A minibinder against a toxin from Asticcacaulis

We start with a helical minibinder of 67 residues, which lays its second and third helices, and the loop between them, against a toxin from Asticcacaulis.

Here is the starting design: IVEMFRAVVGRLERAGRRPTVANFIMTLWEYLDDTGLTSEDEPSSPEDFLLFVRLARMYHRYLRRLR

And here is the target, which may be one domain of the toxin: MAAYKLSVDARNRLAEIYEYTLLNFGERQADAYYLALHETFERLAHSPLMGRTFRAYRRHDHGQYAIFYTPADGEIVIAQIFHHSENIDARLR

Backbone model:
Amino acid sequence: MAAYKLSVDARNRLAEIYEYTLLNFGERQADAYYLALHETFERLAHSPLMGRTFRAYRRHDHGQYAIFYTPADGEIVIAQIFHHSENIDARLR
Amino acid sequence: IVEMFRAVVGRLERAGRRPTVANFIMTLWEYLDDTGLTSEDEPSSPEDFLLFVRLARMYHRYLRRLR
């Protein structure tokens, strides 16, 4: 069973995404989107090489978001999540 | 669940954070980390995930009633 961890930056971004979706689209949509992201993180944990390399990270796109993660022994770390409209090159450390 | 909700709300208020759903979720993460209830070293369960969603929705509804 593979596992994932969320960095503080990723946790912050998920909270902002959930809040945004909740306020603009309602509880059902926010819950569905949050669940879909969780399932995607689990898939990445099971198959950590599926994302393409980008700097020190791997990148996997889901819907309107780019997920950046690093492989680690026994699990992955979700390092950041950006919306495709953001300047990822400028914001990713 | 109600006891955990109240504990997290209390933590958010003691930290002086703005009463937003995003800040509540971050405070919930801190609470779970401090109490050792996070499953970072174990596979996540559907029940843990549903707990997050339920608590976040509780806080959203709480904030709407204060307006």

Every structure here, and every verdict on whether binding rises, falls or holds, is computed rather than measured.

On the binder's second helix, Val21, Ala22, Ile25 and Met26 cover the target helix around Ala15 and Tyr18, while binder Trp29 and Asp33 meet target Arg11. The third helix follows the target from Glu27 to His38, with binder Arg57 and Arg61 forming salt bridges to target Asp31 and Glu27, respectively. In the loop, binder Asp41 pairs with Lys5 on a target strand.

Trial 1. We change phenylalanine 52 to isoleucine, in the third helix, where the ring only grazes target Tyr34. Relative to the starting design, predicted binding improves, and this variant becomes the current lead. Ile52 settles against Tyr34, and the backbone of binder Ser44 gains a hydrogen bond with that of target Tyr4. Binder Asp41 adds a backbone bond to target Lys5. The smaller side chain probably lets the binder seat better.

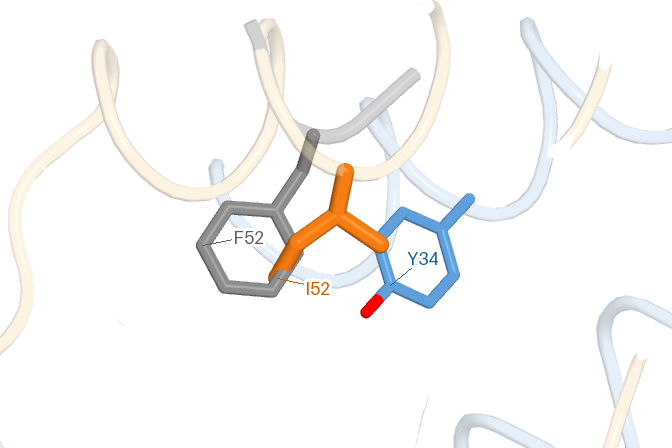
Phenylalanine 52 to isoleucine beside target Tyr34, with the old side chain gray, the new one orange and the target blue. These views use one predicted model apiece and draw its polar contacts as dashes; only those that persist from model to model count as bonds in the text.

Trial 2. Next is methionine 26 to lysine, where the second helix touches target Asn12, Ala15 and Glu16. For this binder, the edit is predicted to be roughly neutral, so the lead stays. Lysine forms a salt bridge with Glu16, but the cost of taking water away from the charges may cancel the benefit.

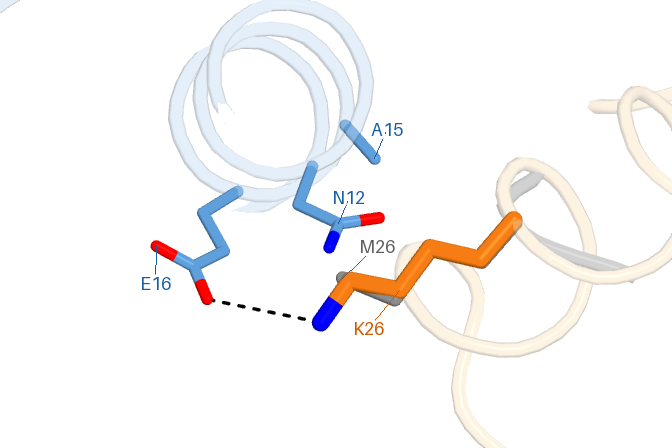
Methionine 26 to lysine, with target Asn12, Ala15 and Glu16.

Trial 3. We combine glutamate 42 to tryptophan, valine 53 to tryptophan and alanine 56 to methionine. On the target, the glutamate brushes Lys5, the valine meets Asp31, Tyr34 and Leu35, and the alanine meets Tyr18. The prediction: binding far down against the current lead. New contacts appear, but binder Val21, Ala22 and Ile25 each lose one. Added bulk may pry the second helix away, though we cannot single out an edit.

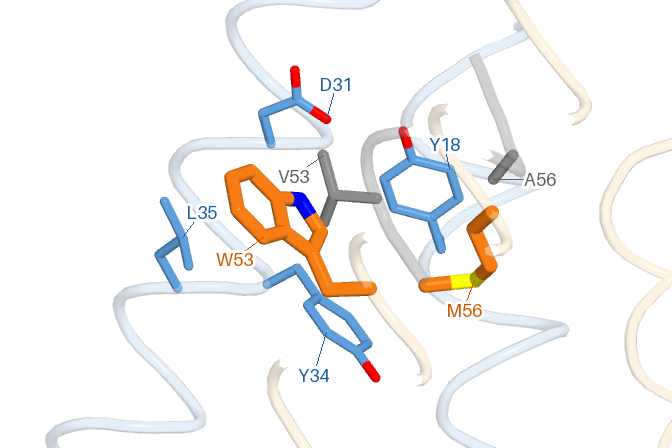
Valine 53 to tryptophan and alanine 56 to methionine, with target Tyr18, Asp31, Tyr34 and Leu35.

Trial 4. In the loop, we change proline 43 to tryptophan, replacing a ring that rests on target Ala3. The variant is predicted to bind less strongly than the current lead. Tryptophan reaches target Arg11, and the loop's backbone bonds to target Tyr4 and Lys5 disappear, suggesting that it draws the loop off the strand.

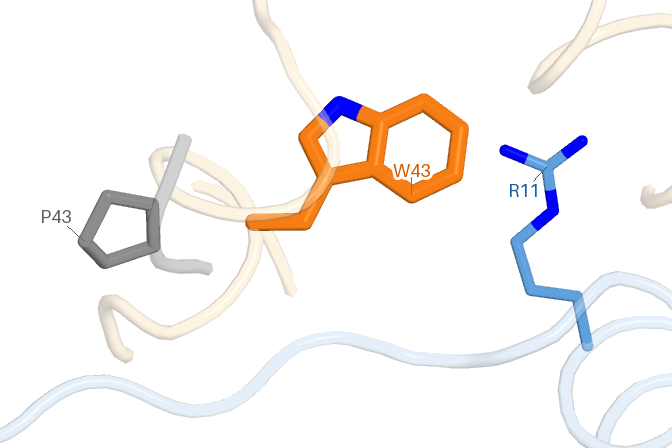
Proline 43 to tryptophan near target Arg11, with the old binder laid onto the new pose.

Trial 5. Now we take phenylalanine 49 to valine, isoleucine 52 to leucine and arginine 57 to histidine. On the target, the phenylalanine touches Tyr4, Leu6, Tyr34 and His38, the isoleucine Tyr34, and the arginine Glu27 and Asp31. Relative to the current lead, predicted binding is essentially unchanged, and nothing is kept. Val49 and Leu52 still reach target Tyr34, while His57 hydrogen-bonds to target Tyr18 and Asp31, perhaps standing in for the salt bridge.

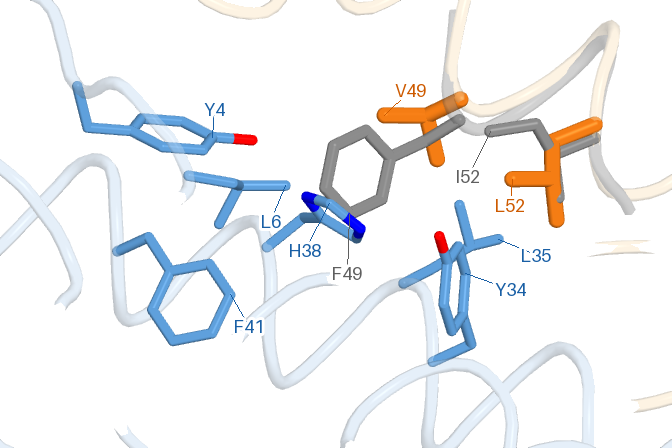
Phenylalanine 49 to valine and isoleucine 52 to leucine, with target residues including Tyr34 and His38.

Trial 6. We change tryptophan 29 to phenylalanine, where the second helix lies against target Leu6 and Arg11. For this binder, the edit is predicted to hinder binding. Phenylalanine keeps Arg11 but loses Leu6, so the smaller ring seems unable to span them.

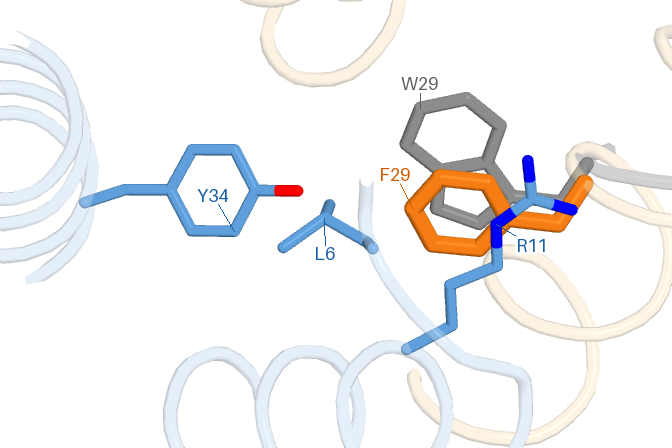
Tryptophan 29 to phenylalanine, with target Leu6, Arg11 and Tyr34.

Trial 7. We pair isoleucine 52 to leucine with arginine 57 to methionine. The isoleucine contacts target Tyr34, and the arginine bridges to target Asp31. The prediction: binding sharply down against the current lead. Met57 touches target Leu22 and Glu27 but leaves Asp31, Leu52 scarcely reaches Tyr34, and the loop loses its backbone bonds to the strand. Since leucine is tolerated in trial 5, the missing polar partner for Asp31 is the likelier cause, though it is not isolated.

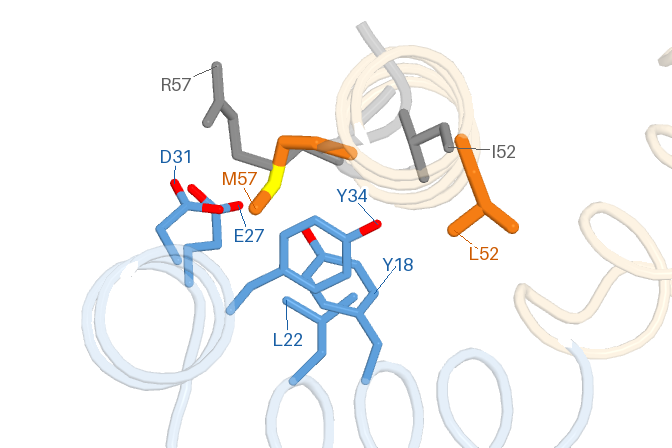
Arginine 57 to methionine and isoleucine 52 to leucine, with target Tyr18, Leu22, Glu27, Asp31 and Tyr34.

Trial 8. Back in the loop, we try serine 39 to tyrosine, at a position that just brushes target Arg11. The variant is expected to bind less strongly than the current lead. Tyrosine finds no lasting partner, and binder Ser44 trades its backbone pairing with target Tyr4 for a different hydrogen bond. A distorted loop may be responsible.

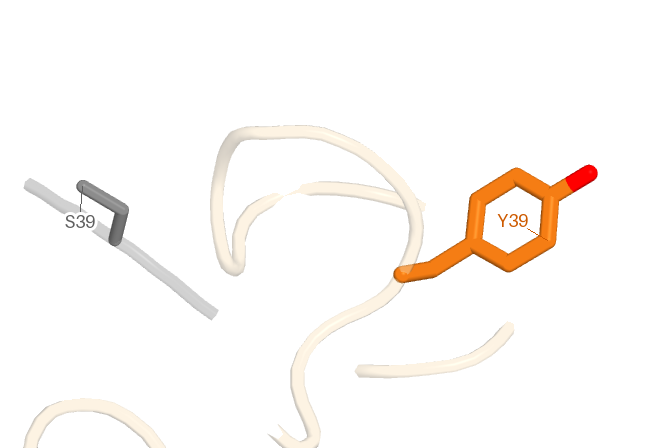
Serine 39 to tyrosine, with the old binder laid onto the new pose and no target residue close enough to draw.

Trial 9. We change phenylalanine 49 to proline, removing the ring that contacts target Tyr4, Leu6, Tyr34 and His38. Predicted binding holds about level with the current lead, which stays. Proline meets target Tyr34, Leu35 and His38. It often fits near the start of a helix, and the aromatic ring appears dispensable.

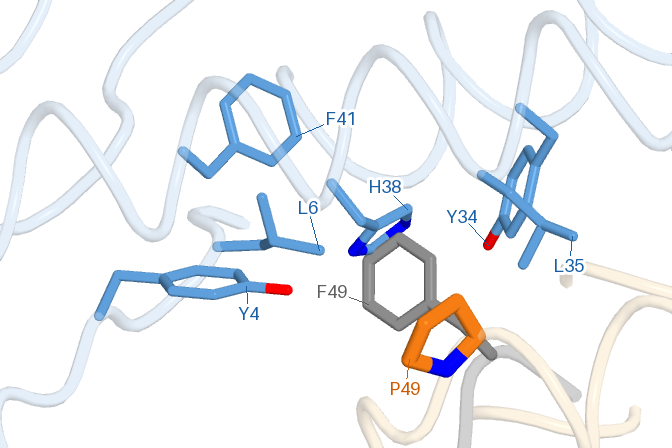
Phenylalanine 49 to proline, with target residues including Tyr34, Leu35 and His38.

Trial 10. Next comes alanine 22 to phenylalanine, where the second helix sits against target Ala15 and Glu19. For this binder, the edit hinders modelled binding. The ring keeps those contacts and adds target Glu16. The loop's backbone bond to target Lys5 goes, but it also goes in the neutral trials 2 and 9, so the contacts leave this result unexplained.

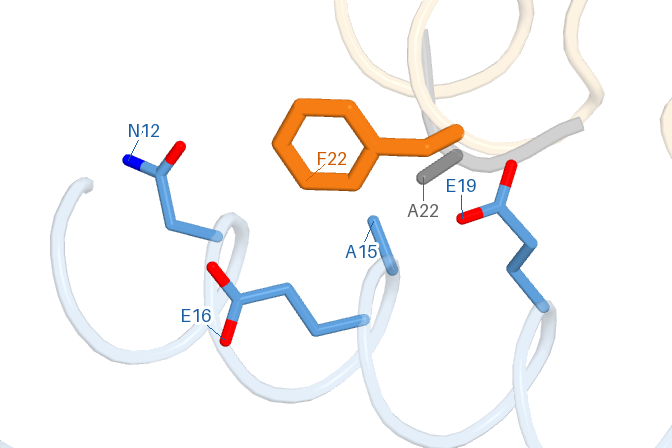
Alanine 22 to phenylalanine, with target Asn12, Ala15, Glu16 and Glu19.

Trial 11. Late in the third helix, we change histidine 60 to phenylalanine. The histidine leans on target Leu22 and Glu27. The computed result: binding down against the current lead. Phenylalanine holds no stable contact, the binder shifts, and the loop's backbone bonds to the strand break. Histidine may help keep this end in register.

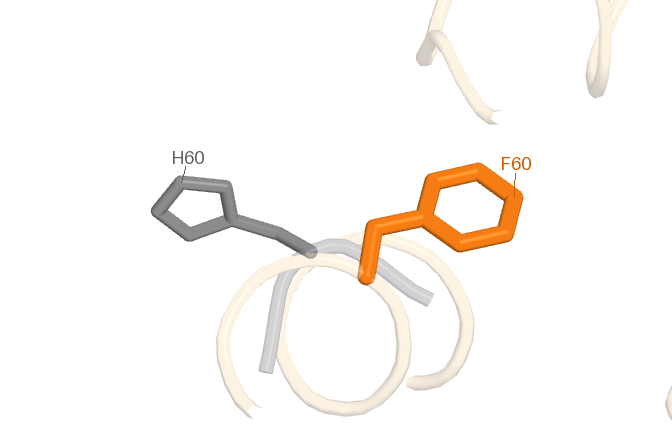
Histidine 60 to phenylalanine, with the old binder laid onto the new pose and no target residue within drawing range.

Trial 12. We change glutamate 40 to valine, where the loop skims target Lys5, Val8 and Arg11. The variant is predicted to bind more strongly than the current lead, and replaces it. Valine's contacts remain light, now including target Leu6, and binder Phe49 reaches target Phe41. That explains little, though a branched side chain might steady the loop.

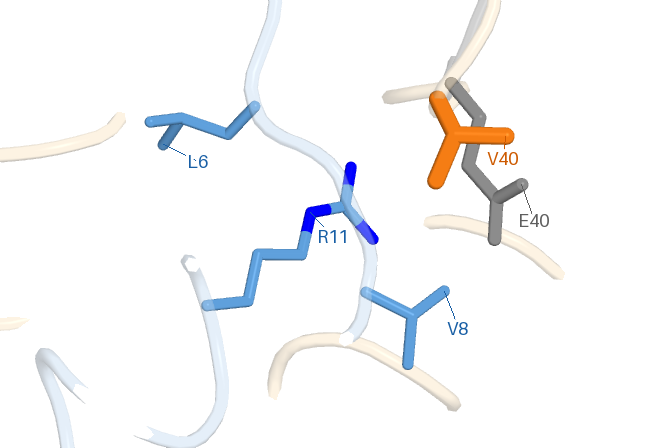
Glutamate 40 to valine, with target Leu6, Val8 and Arg11.

Trial 13. We combine valine 21 to glutamine, tryptophan 29 to glutamate and arginine 57 to leucine. On the target, the valine covers Tyr18, Glu19 and Leu22, the tryptophan spans Leu6 and Arg11, and the arginine pairs with Glu27 and Asp31. Relative to the current lead, predicted binding deteriorates greatly. The variant cannot be placed reliably, so we have no new contacts to read. Removing nonpolar surface and salt bridges together probably costs too much.

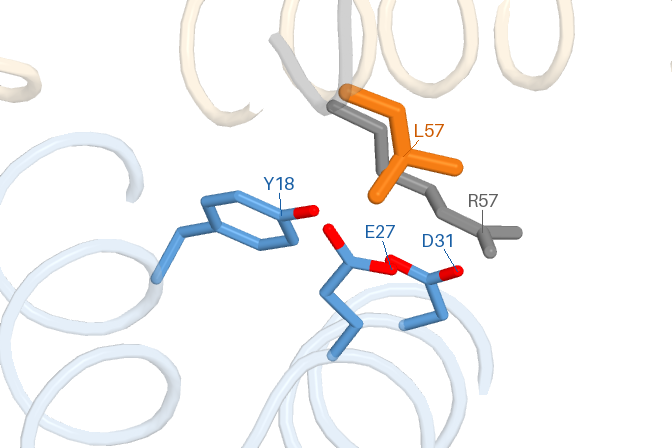
Arginine 57 to leucine, laid onto the earlier design's pose, with target Tyr18, Glu27 and Asp31.

Trial 14. We return to the loop's contact with target Ala3, taking proline 43 to valine. For this binder, the edit is expected to hinder binding. Valine touches target Leu6 and bonds through its backbone to target Tyr4, but binder Asp41 and Ser44 lose their backbone bonds to the strand. As with tryptophan, the loop seems to slip out of register.

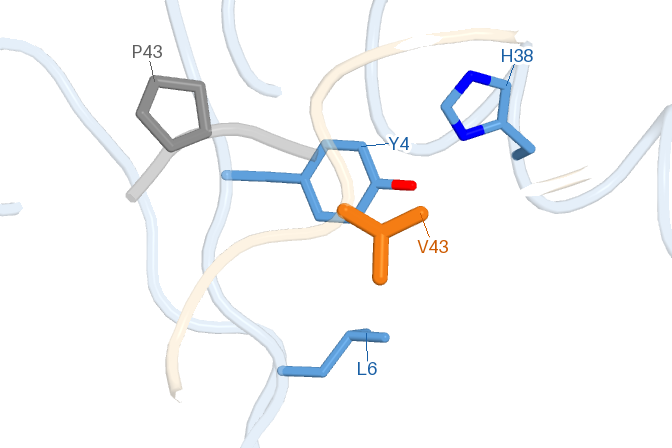
Proline 43 to valine near target Tyr4, Leu6 and His38, with the old binder laid onto the new pose.

Trial 15. We pair aspartate 48 to isoleucine with phenylalanine 49 to proline. The aspartate has no regular target partner, while the phenylalanine touches target Tyr4, Leu6, Tyr34, His38 and Phe41. The prediction: binding far up against the current lead, so both edits carry forward. Ile48 stays off the target and Pro49 keeps only His38, so contacts do not explain the gain. Proline alone is neutral in trial 9, which points to isoleucine or the combination, perhaps through shaping the start of the helix.

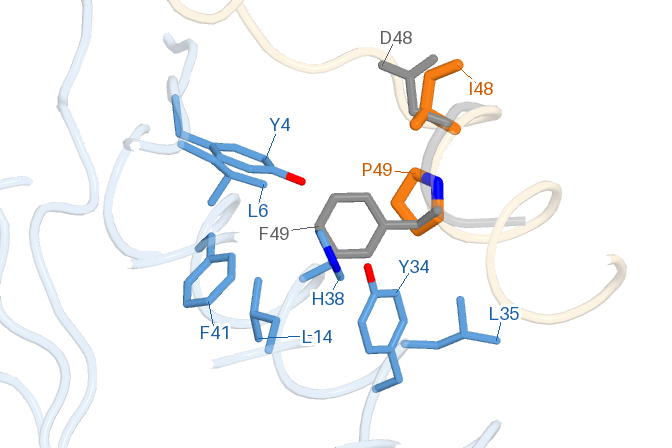
Phenylalanine 49 to proline and aspartate 48 to isoleucine, with target residues including Tyr4, Tyr34 and His38.

Trial 16. Now we take methionine 26 to lysine, serine 44 to valine and arginine 67 to glutamine. The methionine touches target Asn12, Ala15 and Glu16, the serine pairs with target Tyr4, and the terminal arginine has no settled contact. The variant is predicted to bind more strongly than the current lead, and all three edits are kept. Val44 retains the pairing and adds target Leu6, while Lys26 bridges to Glu16. Valine suits strand geometry and lysine alone is neutral in trial 2, so Val44 is a plausible but unproven contributor.

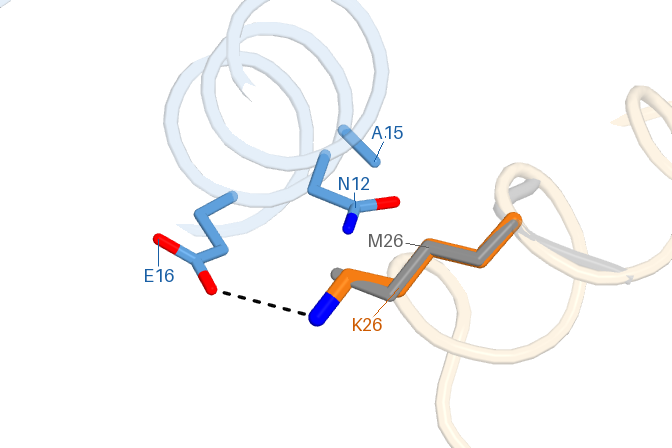
Methionine 26 to lysine, beside target Asn12, Ala15 and Glu16.

Trial 17. We combine lysine 26 to tyrosine, threonine 38 to glutamate and proline 49 to lysine. On the target, these old residues respectively bridge to Glu16, graze Arg11 and rest on His38. Relative to the current lead, predicted binding deteriorates. Tyr26 touches only target Asn12, while Lys49 gains a salt bridge to target Glu42. Losing the Glu16 bridge or the proline's rigidity may outweigh that gain.

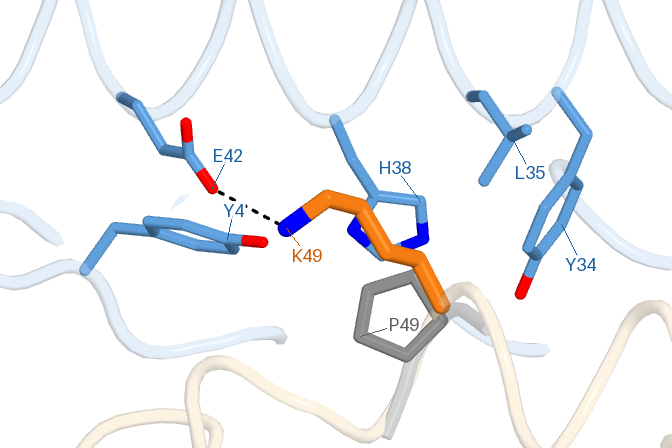
Proline 49 to lysine, with target residues including Leu35, His38 and Glu42.

Trial 18. We change proline 43 to serine, again beside target Ala3. For this binder, the edit is predicted to be about neutral, and proline stays. Serine lightly touches target Ala3, Tyr4, Lys5 and Glu75, and the loop's backbone bonds survive. Unlike tryptophan or valine, it may be small enough to leave the pairing undisturbed.

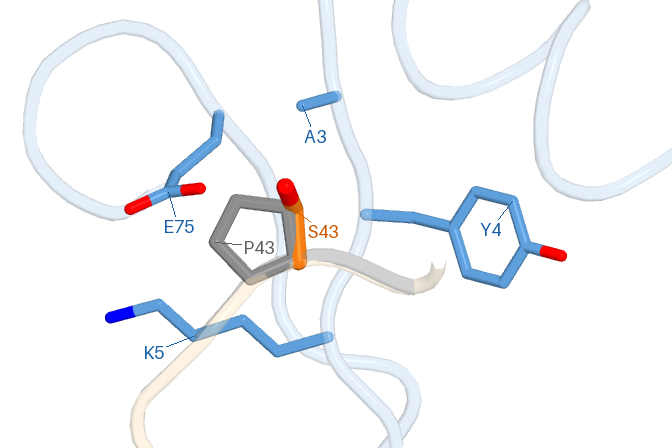
Proline 43 to serine, with target Ala3, Tyr4, Lys5 and Glu75.

Trial 19. We take valine 44 to serine, valine 53 to alanine and histidine 60 to leucine. Val44 contacts target Tyr4 and Leu6, Val53 target Asp31, Tyr34 and Leu35, and His60 target Leu22 and Glu27. The prediction: binding down against the current lead. On the target, serine loses Leu6, alanine exchanges Asp31 and Leu35 for Tyr18, and leucine exchanges Glu27 for Leu23. Looser packing is a likely cause, but we cannot apportion it.

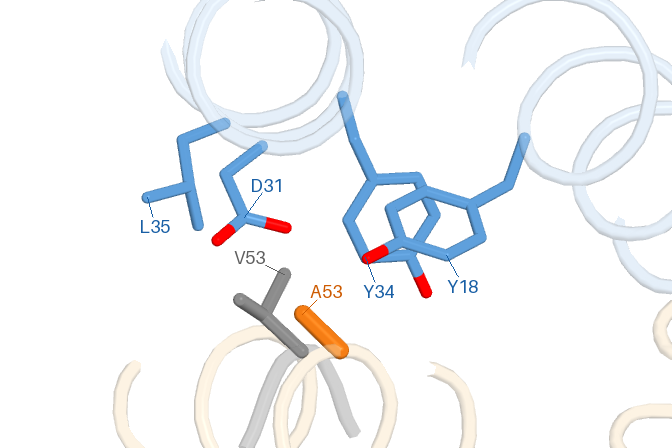
Valine 53 to alanine, with target Tyr18, Asp31, Tyr34 and Leu35.

The best design overall is that of trial 16, with a confidently modelled interface and far better predicted binding than the start. It carries Lys26, Val40, Val44, Ile48, Pro49, Ile52 and Gln67.

Here is its sequence: IVEMFRAVVGRLERAGRRPTVANFIKTLWEYLDDTGLTSVDEPVSPEIPLLIVRLARMYHRYLRRLQ

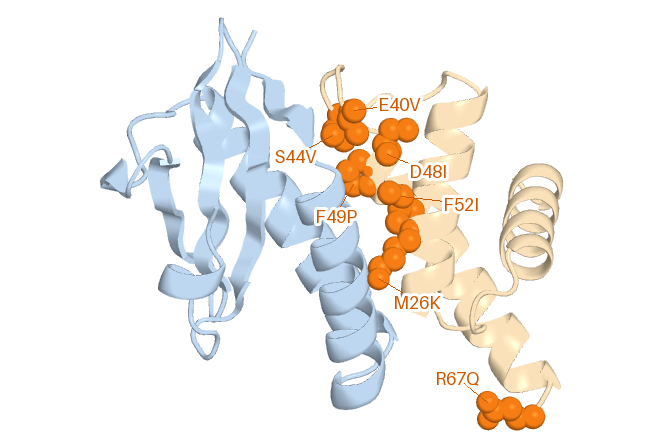
The final complex, with the target pale blue, the binder pale orange and side chains that differ from the start as orange spheres.

So what does this target want? On the binder's second helix, the predictions favor nonpolar Val21 and Ile25 against target Tyr18, a small residue at 22, and tryptophan at 29 spanning target Leu6 and Arg11, with binder Asp33 pairing with that arginine. Methionine or lysine serves at 26.

On the third helix, they favor compact nonpolar residues at 52, 53 and 56, histidine at 60, and a polar partner for target Asp31 at 57, with arginines facing target Glu27. Position 49 needs no aromatic ring, and proline there does best together with isoleucine at 48.

In the loop, they favor valine at 40, proline or serine at 43, and backbone pairing with target Tyr4 at 44, probably best with valine. They disfavor large aromatic residues at 22, 39 and 43, combined bulky edits at 42, 53 and 56, and changes that pull the loop away from the target's strand.